Mutating a nanobody against a bacterial hydrolase

The target was a bacterial AB hydrolase-1 domain-containing protein.

Target sequence: MVETRILTPRGVTLAGTFVSPVDSVDAAVLFSHSFLADRHSAEHFDRLARQYRAAGYATLEFDYSGHGQSGDEIITLDAEVEDLRAASGWLADQGYSRQIVHAHSFGASVALTARPKAVLTYILSSPRIGPMSVDWRQIFSEDQLADLEQIGATTIPDDSASMRRQFTISKQTLADLSMGDANKLLAGLDKPTLIIHDATDAEFGLLEMTQEAFPLLPNGSRVEVAQDAFFGESINVEALDAPSLEWVRRWVPVVRGR

Starting nanobody, numbered sequentially along the chain: EVQLVESGGGVVQPGGSLRLSCVASRIHARFIDMAWYRQTPGNQRDWLATIQISGTLFYADSVKGRFTVSRDNAKNTVYLQMNSLRPEDTALYYCRDHDLGYWGQGTLVTVSS

Here is the predicted structure of the unmutated complex.
Amino acid sequence: MVETRILTPRGVTLAGTFVSPVDSVDAAVLFSHSFLADRHSAEHFDRLARQYRAAGYATLEFDYSGHGQSGDEIITLDAEVEDLRAASGWLADQGYSRQIVHAHSFGASVALTARPKAVLTYILSSPRIGPMSVDWRQIFSEDQLADLEQIGATTIPDDSASMRRQFTISKQTLADLSMGDANKLLAGLDKPTLIIHDATDAEFGLLEMTQEAFPLLPNGSRVEVAQDAFFGESINVEALDAPSLEWVRRWVPVVRGR
Amino acid sequence: EVQLVESGGGVVQPGGSLRLSCVASRIHARFIDMAWYRQTPGNQRDWLATIQISGTLFYADSVKGRFTVSRDNAKNTVYLQMNSLRPEDTALYYCRDHDLGYWGQGTLVTVSS
């Protein structure tokens, strides 16, 4: 297990955890966390990373710019796209040329936009593949709205376990969160993609968006709807994560060191 | 690290009303979808209502027209207004954060004469 630092083209340093099983060769899982989350995704990614390592894959969990222990920056889709590409490049420099991206929620939008060249397949949990209209003035305080107008940026407190005090966002951040046109996100995607919705995603309107977008996915792609939620207590974790493990074994089989 | 705290439960007569609150300890709750569920002993949790970040609302058929979900972002709070309560609404009520998936301890609603 290695704490690692990844320099981005913008000069921001990304913080991450890289773990390579003894018998791993060239296959790695790169995680893409959601908006205002961190590399752990509320234990979700830590759990998955342990299972991927037991199956022989190296894992990289990292914090996007402006999140967790990574360098501070205004959070934007463009910045996160560069961050994911930098993390993928870092893995390739370590000898991991056969990569899987496992992305959650908005992290799926980042992954689908970034499309790092070493990535052979995508696993997307609870993605939002469709636009939504948001009246951001109903979300922010009067002080935050004034900052956005006067400075072009505002902050949101970070109350996670990280040492970060706040997230910095702009009007561009809000536009990025609202823009999820399926045709644009999926245009030219030629890597097989697994979409996994948990038991609650239909209740949040996400499954319908995926069903509508499914014809845009490349051949070999699949949608799974799990019996349990991704998060919480008393869930059958092995059954919940099995489709992801089966997927990576199929599309990016490991060759253990002989 | 309790992230969601439900309150407002109690004992009420049939036909009565209650307003449940869900206070998120993390400010990011304004930027994700939130939902209400309930559970009776021996059963799985039943979904009741969802409020998306967009303001779009969804309701289960069993509560449509009687329950209203709303959000007060200044207080980082999601509400469930329950009207025309029936004995079958007796349950432990939970809120849930979609992205992080934590459940609170719940708040008990008892509808009895």

All structures and binding outcomes here were predicted by computer, and none was measured in an experiment.

In the starting binder, Ala35Tyr + Thr50Arg + Gly101Tyr was predicted to reduce binding. The binder's Ala35 and Thr50 had both rested against target Phe204, with Thr50 also hydrogen bonding to the backbone of target Glu203, while Gly101 only grazed the target. The variant could not be placed reliably, so its contacts were unknown. Larger side chains may have crowded Phe204. The starting design remained the incumbent, the best so far and the basis for the next design.

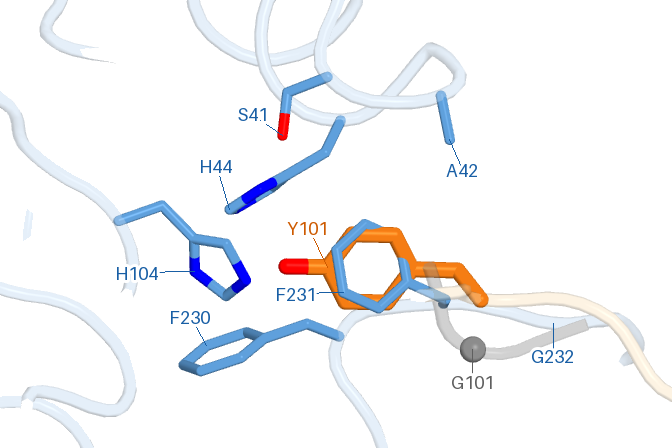
Gly101Tyr, laid onto the earlier pose near target Ala42, His104 and Phe231, with the old side chain gray, the new one orange and target residues blue. Only one of the repeated predictions is pictured each time, with dashes for its possible hydrogen bonds; the description keeps to bonds found in a majority of the models.

With Gln52Phe + Gly101Asp, interaction with the target was expected to be disfavoured, and the incumbent stayed. No dependable pose emerged. Phenylalanine cannot make the hydrogen bond that binder Gln52 had formed with the backbone of target Phe204, but the new charge or lost flexibility at binder position 101 could also have been responsible.

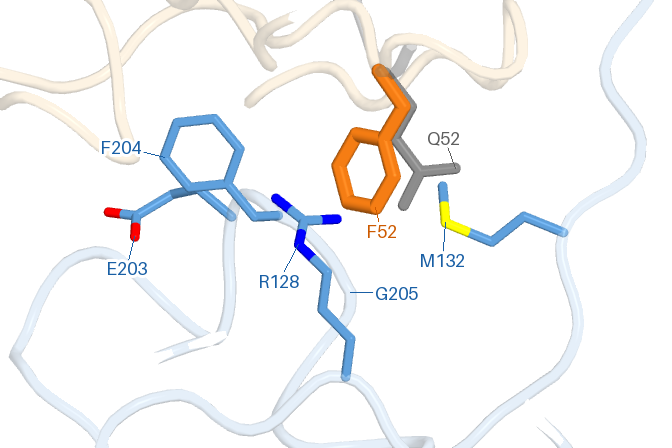
Gln52Phe with target Arg128, Met132 and Phe204.

In terms of predicted binding, Arg30Leu + Gln52Arg + Tyr102Trp was neither a gain nor a loss, and it was not kept. Binder position 30 lost its hydrogen bond to the backbone of target Ile139, and the new Arg52 sat near the like charge of target Arg128. The binder's Trp102 leaned on target Ala42 as the tyrosine had. The contacts did not explain why those apparent liabilities cost so little.

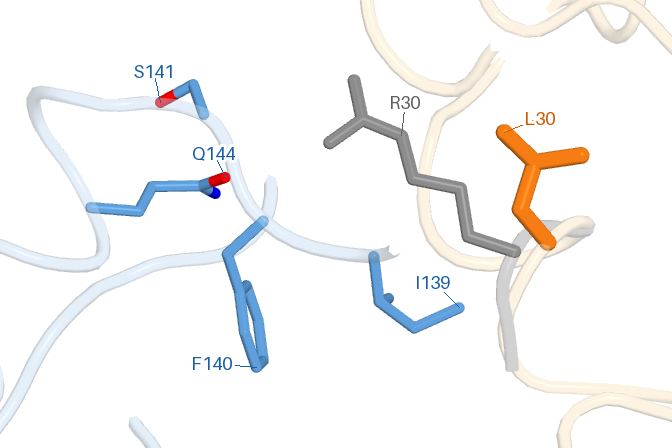
Arg30Leu with target Ile139, Phe140 and Gln144.

The His28Val + Met34Trp + Phe58Asn variant was predicted to bind the target better, and it became the incumbent. In the binder's CDR1 loop, Val28 took over histidine's contact with target Leu36, plausibly a better match for that greasy side chain. Binder positions 34 and 58 only brushed the target before and after. Elsewhere, binder Tyr37 exchanged a hydrogen bond to target Glu203 for contact with target Thr200. No single mutation could be credited.

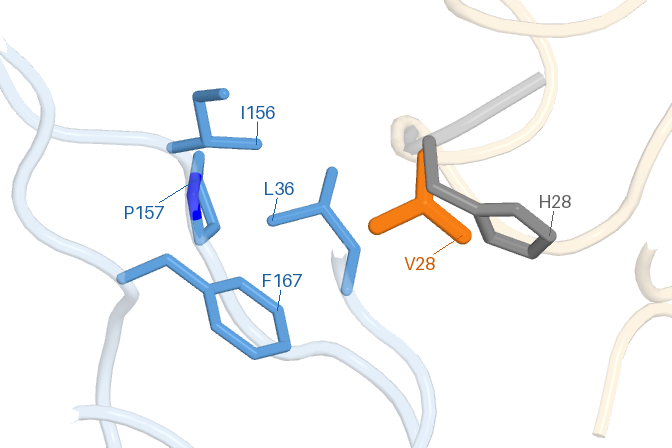
His28Val with target Leu36, Ile156, Pro157 and Phe167.

In this new binder, Arg30Lys + Ser54Asn + Gly101Val left computed binding about the same, so the incumbent held. The binder's Lys30 lacked arginine's hydrogen bond to the backbone of target Ile139, its Asn54 settled against target Val134, and its Val101 just reached target His104. Small gains and losses may have cancelled.

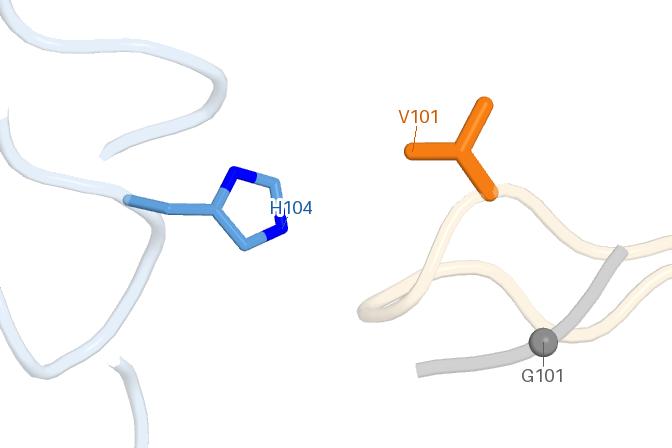
Gly101Val beside target His104, with the old binder laid onto the new pose.

Under Arg96Leu + His98Ile + Tyr102Phe, the modelled interaction was disfavoured, and the design was dropped. All three mutations removed polar groups from the binder's CDR3. Arg96 had formed a salt bridge with target Asp198 and a hydrogen bond with target Thr200, whereas leucine found no lasting partner. Ile98 still touched target Phe204 but lost histidine's hydrogen bond to target Asp201, and Phe102 lost tyrosine's bond to the backbone of target Ala42. New contacts elsewhere apparently did not compensate.

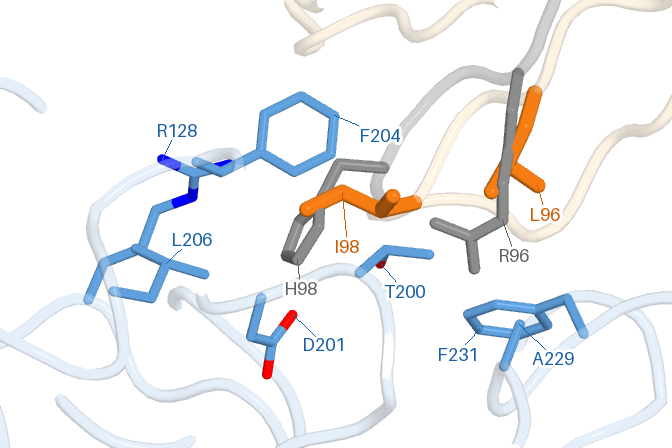
His98Ile and Arg96Leu with target Thr200, Asp201, Phe204 and Leu206.

For predicted binding, Arg30Gln + Asp99His was level with the incumbent, which stayed. The binder gave up hydrogen bonds from Arg30 to the backbone of target Ile139 and from Asp99 to target Ser105, while its His98 gained one to target Thr200. Arg30 had now been replaced repeatedly without a net penalty, suggesting that its bond was dispensable.

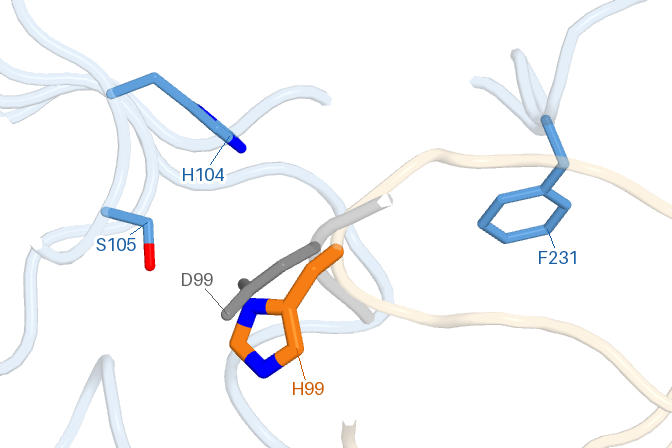
Asp99His with target His104, Ser105 and Phe231.

The Asp33Val + Tyr102Leu variant was predicted to bind far worse and was discarded. In the incumbent, binder Asp33 paired with target Arg128 and lay against target Phe204, while binder Tyr102 contacted target Ala42 and Gly232. The variant had no trustworthy pose. Losing the salt bridge to Arg128 was a plausible cause, though inseparable from losing the tyrosine.

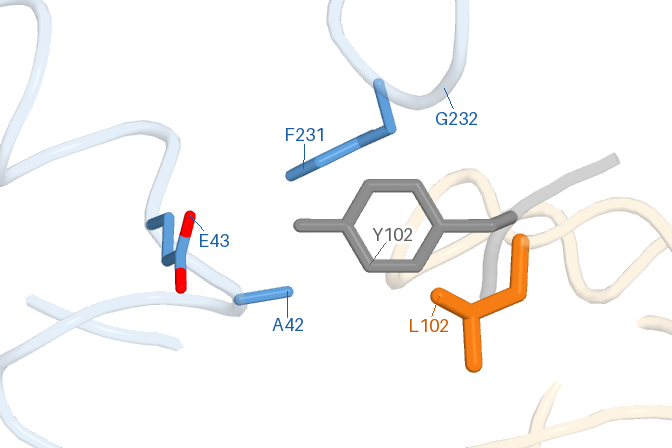
Tyr102Leu with target Ala42, Glu43, Phe231 and Gly232.

In the same incumbent, Ile53Leu + Asp99Glu did not appreciably alter predicted binding and was not adopted. Binder Leu53 stayed on the target's hydrophobic patch at Val134 and Ile139, trading target Met132 for Trp136. The longer Glu99 kept the hydrogen bond to target Ser105 and added one to target Ser34. Both mutations preserved the side chain's character, which may explain the tie.

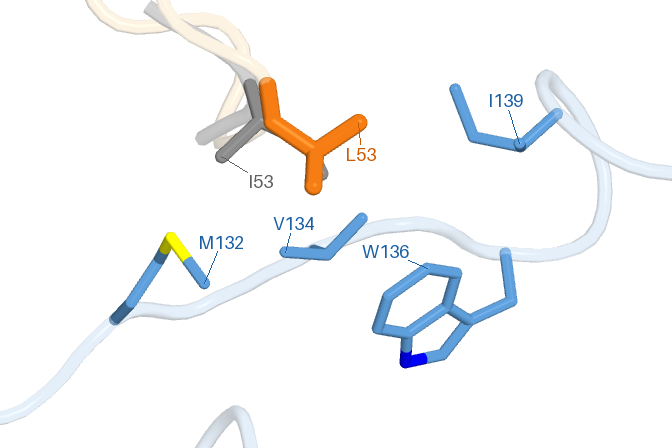
Ile53Leu with target Met132, Val134, Trp136 and Ile139.

With Ile53Val + Asn58Phe + His98Tyr, the interaction was computed to be less favourable, leaving the incumbent in place. The variant's position on the target was uncertain. Valine may have filled the hydrophobic patch less well, and tyrosine may have been a poor fit where binder His98 had bonded to target Asp201 beside Phe204 and Leu206. Binder Asn58 had little contact to lose.

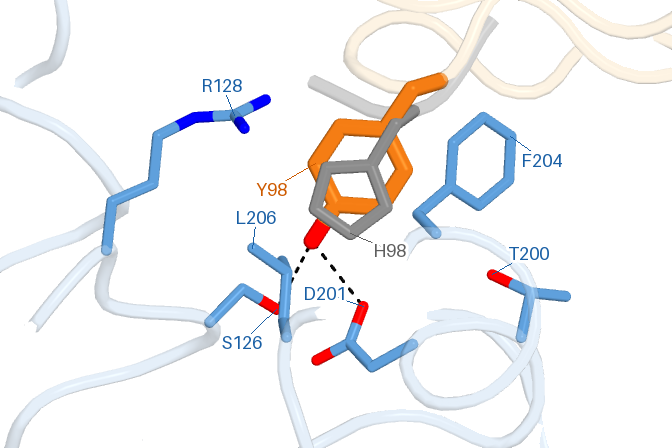
His98Tyr with target Arg128, Asp201, Phe204 and Leu206.

In terms of expected binding, Arg26Tyr + Asp33Trp + Ala35Met was a large step backward and was rejected. It removed the charges behind binder Arg26's salt bridges to target Asp158 and Asp159 and binder Asp33's bridge to target Arg128. It also added bulk at two positions facing target Phe204. Without a credible pose, lost charge pairing and crowding both remained possible explanations.

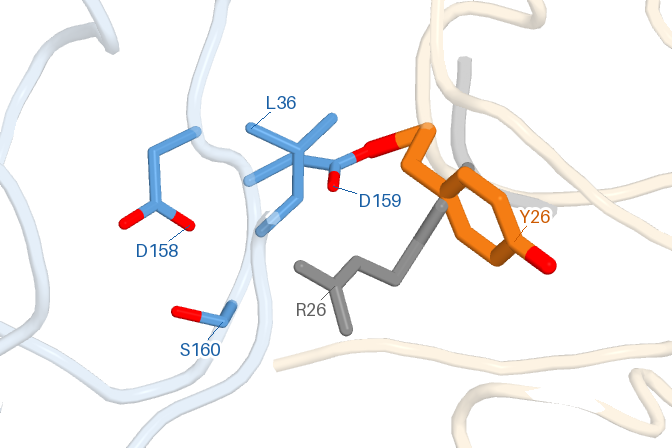
Arg26Tyr with target Asp158, Asp159 and Ser160.

The Ile27Thr + Ile53Leu + Arg96Leu variant was modelled to bind better, and it took over as incumbent. Binder Thr27 kept the contact with target Pro157 and the backbone hydrogen bond to target Asp159, and its hydroxyl added another bond to that aspartate. Leu53 covered the same patch as isoleucine. Leu96 gave up arginine's polar contacts but this time lay against target Thr200. Since both leucines had appeared in designs that brought no gain, Thr27 was an appealing explanation, though it was never tested alone.

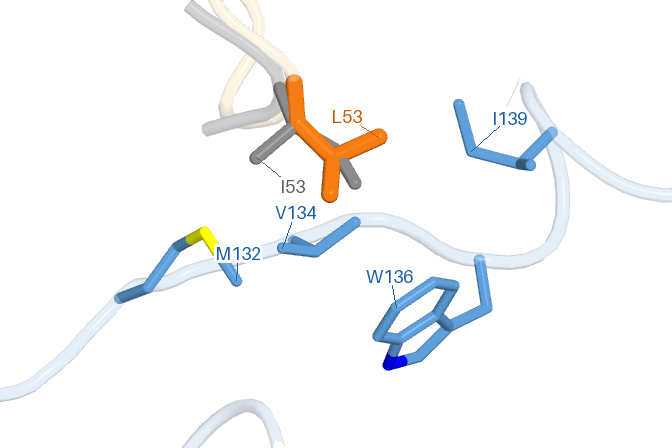
Ile53Leu among target Met132, Val134, Trp136 and Ile139.

In this binder, Val28Leu + Phe31Ile + Tyr102Asp lowered predicted binding and was set aside. Binder Phe31 had spanned target Leu36, Ile139, Phe140 and Ile156, but isoleucine reached only the latter two. Leu28 kept target Leu36 while swapping target Phe167 for Ile156. Asp102 held none of tyrosine's contacts, and its charge may have been unwelcome near target Glu43.

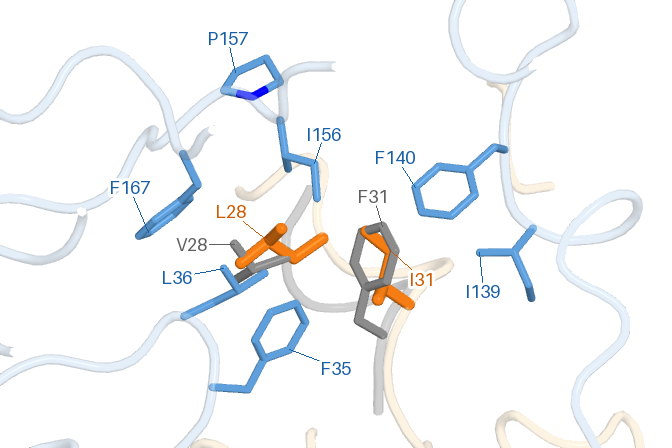
Phe31Ile and Val28Leu with target Leu36, Ile139, Phe140, Ile156 and Phe167.

Under Leu53Arg + Leu100Phe, the interaction was expected to be essentially unaffected, and the incumbent remained. Binder Arg53 still lay on target Met132 and Val134, presumably through its hydrocarbon stem, and it replaced contact with target Ile139 with a backbone hydrogen bond to target Asp135. Binder Phe100 touched target Leu36 as well as Ala37. Hydrogen bonds lost by binder Arg26 and Asp99 may have offset these additions.

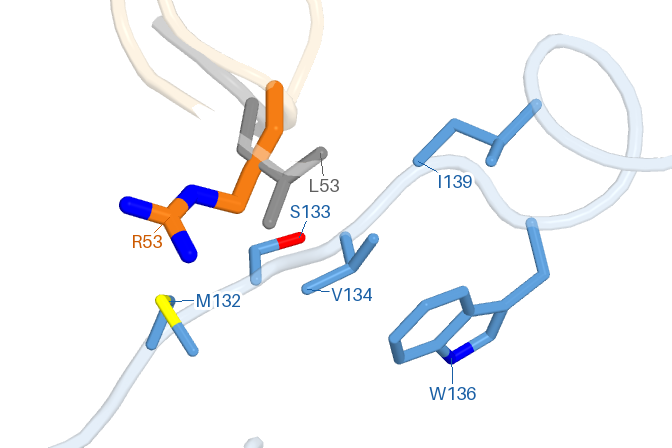
Leu53Arg with target Met132, Val134 and Ile139.

For predicted binding, Ile32Ser + Tyr102Arg was a large improvement over the incumbent and replaced it. Binder Arg102 lost tyrosine's hydrogen bond and its contacts with target Phe231 and Gly232, but stayed against target Ala42 and formed a salt bridge with target Glu43. That pairing was the most visible explanation. Neither residue at binder position 32 made lasting contact, although serine could have helped by reshaping CDR1. Elsewhere, binder Thr50 gained a hydrogen bond to the backbone of target Glu203, while binder Asp99 lost its bonds to target Ser34, His104 and Ser105.

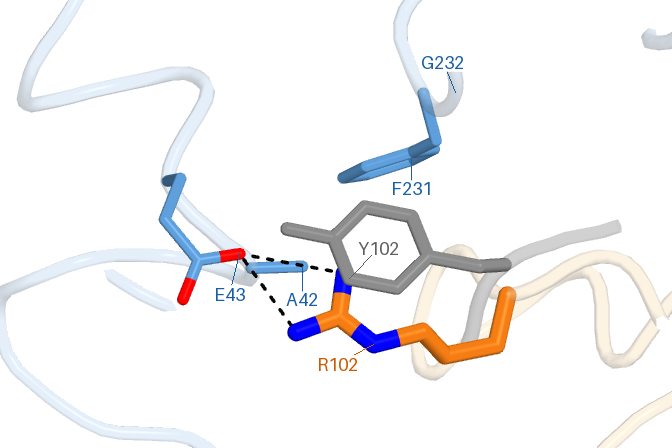
Tyr102Arg with target Ala42, Glu43, Phe231 and Gly232.

This last design was the best overall, with a confidently modelled interface and far better predicted binding than the start. It carried Ile27Thr + His28Val + Ile32Ser + Met34Trp + Ile53Leu + Phe58Asn + Arg96Leu + Tyr102Arg.

Final sequence: EVQLVESGGGVVQPGGSLRLSCVASRTVARFSDWAWYRQTPGNQRDWLATIQLSGTLNYADSVKGRFTVSRDNAKNTVYLQMNSLRPEDTALYYCLDHDLGRWGQGTLVTVSS

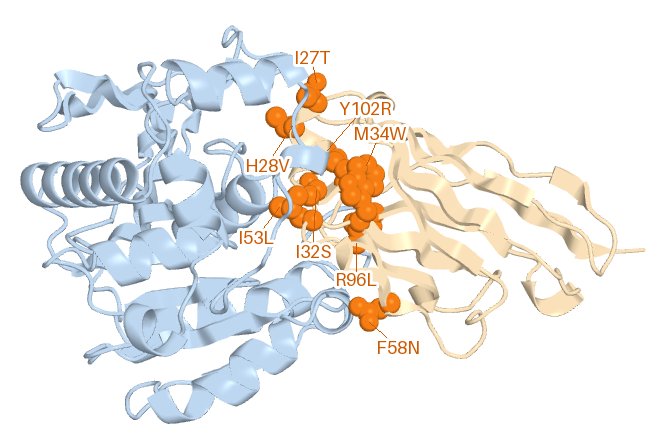
The whole final complex, with the target pale blue, the binder pale orange and side chains that differ from the start as orange spheres.

The predictions favoured a binder that covered the target's hydrophobic patches. That meant an aromatic Phe31 among target Leu36, Ile139, Phe140 and Ile156, a compact nonpolar Val28 beside it, and a side chain at binder position 53 with enough hydrocarbon to lie on target Val134. Around target Phe204, the favoured binder kept small residues at 35 and 50, hydrogen bonding through Gln52, and His98 reaching target Asp201.

The predictions also favoured complementary polar groups: binder Arg26 and Thr27 at target Asp158 and Asp159, binder Asp33 at target Arg128, and binder Arg102 at target Glu43. Binder positions 30 and 99 appeared tolerant. Because mutations always came in groups, the things to avoid were inferences too: bulk at binder positions 35 and 50, a smaller residue at 31, an acid at 102, and the loss of Asp33 or His98.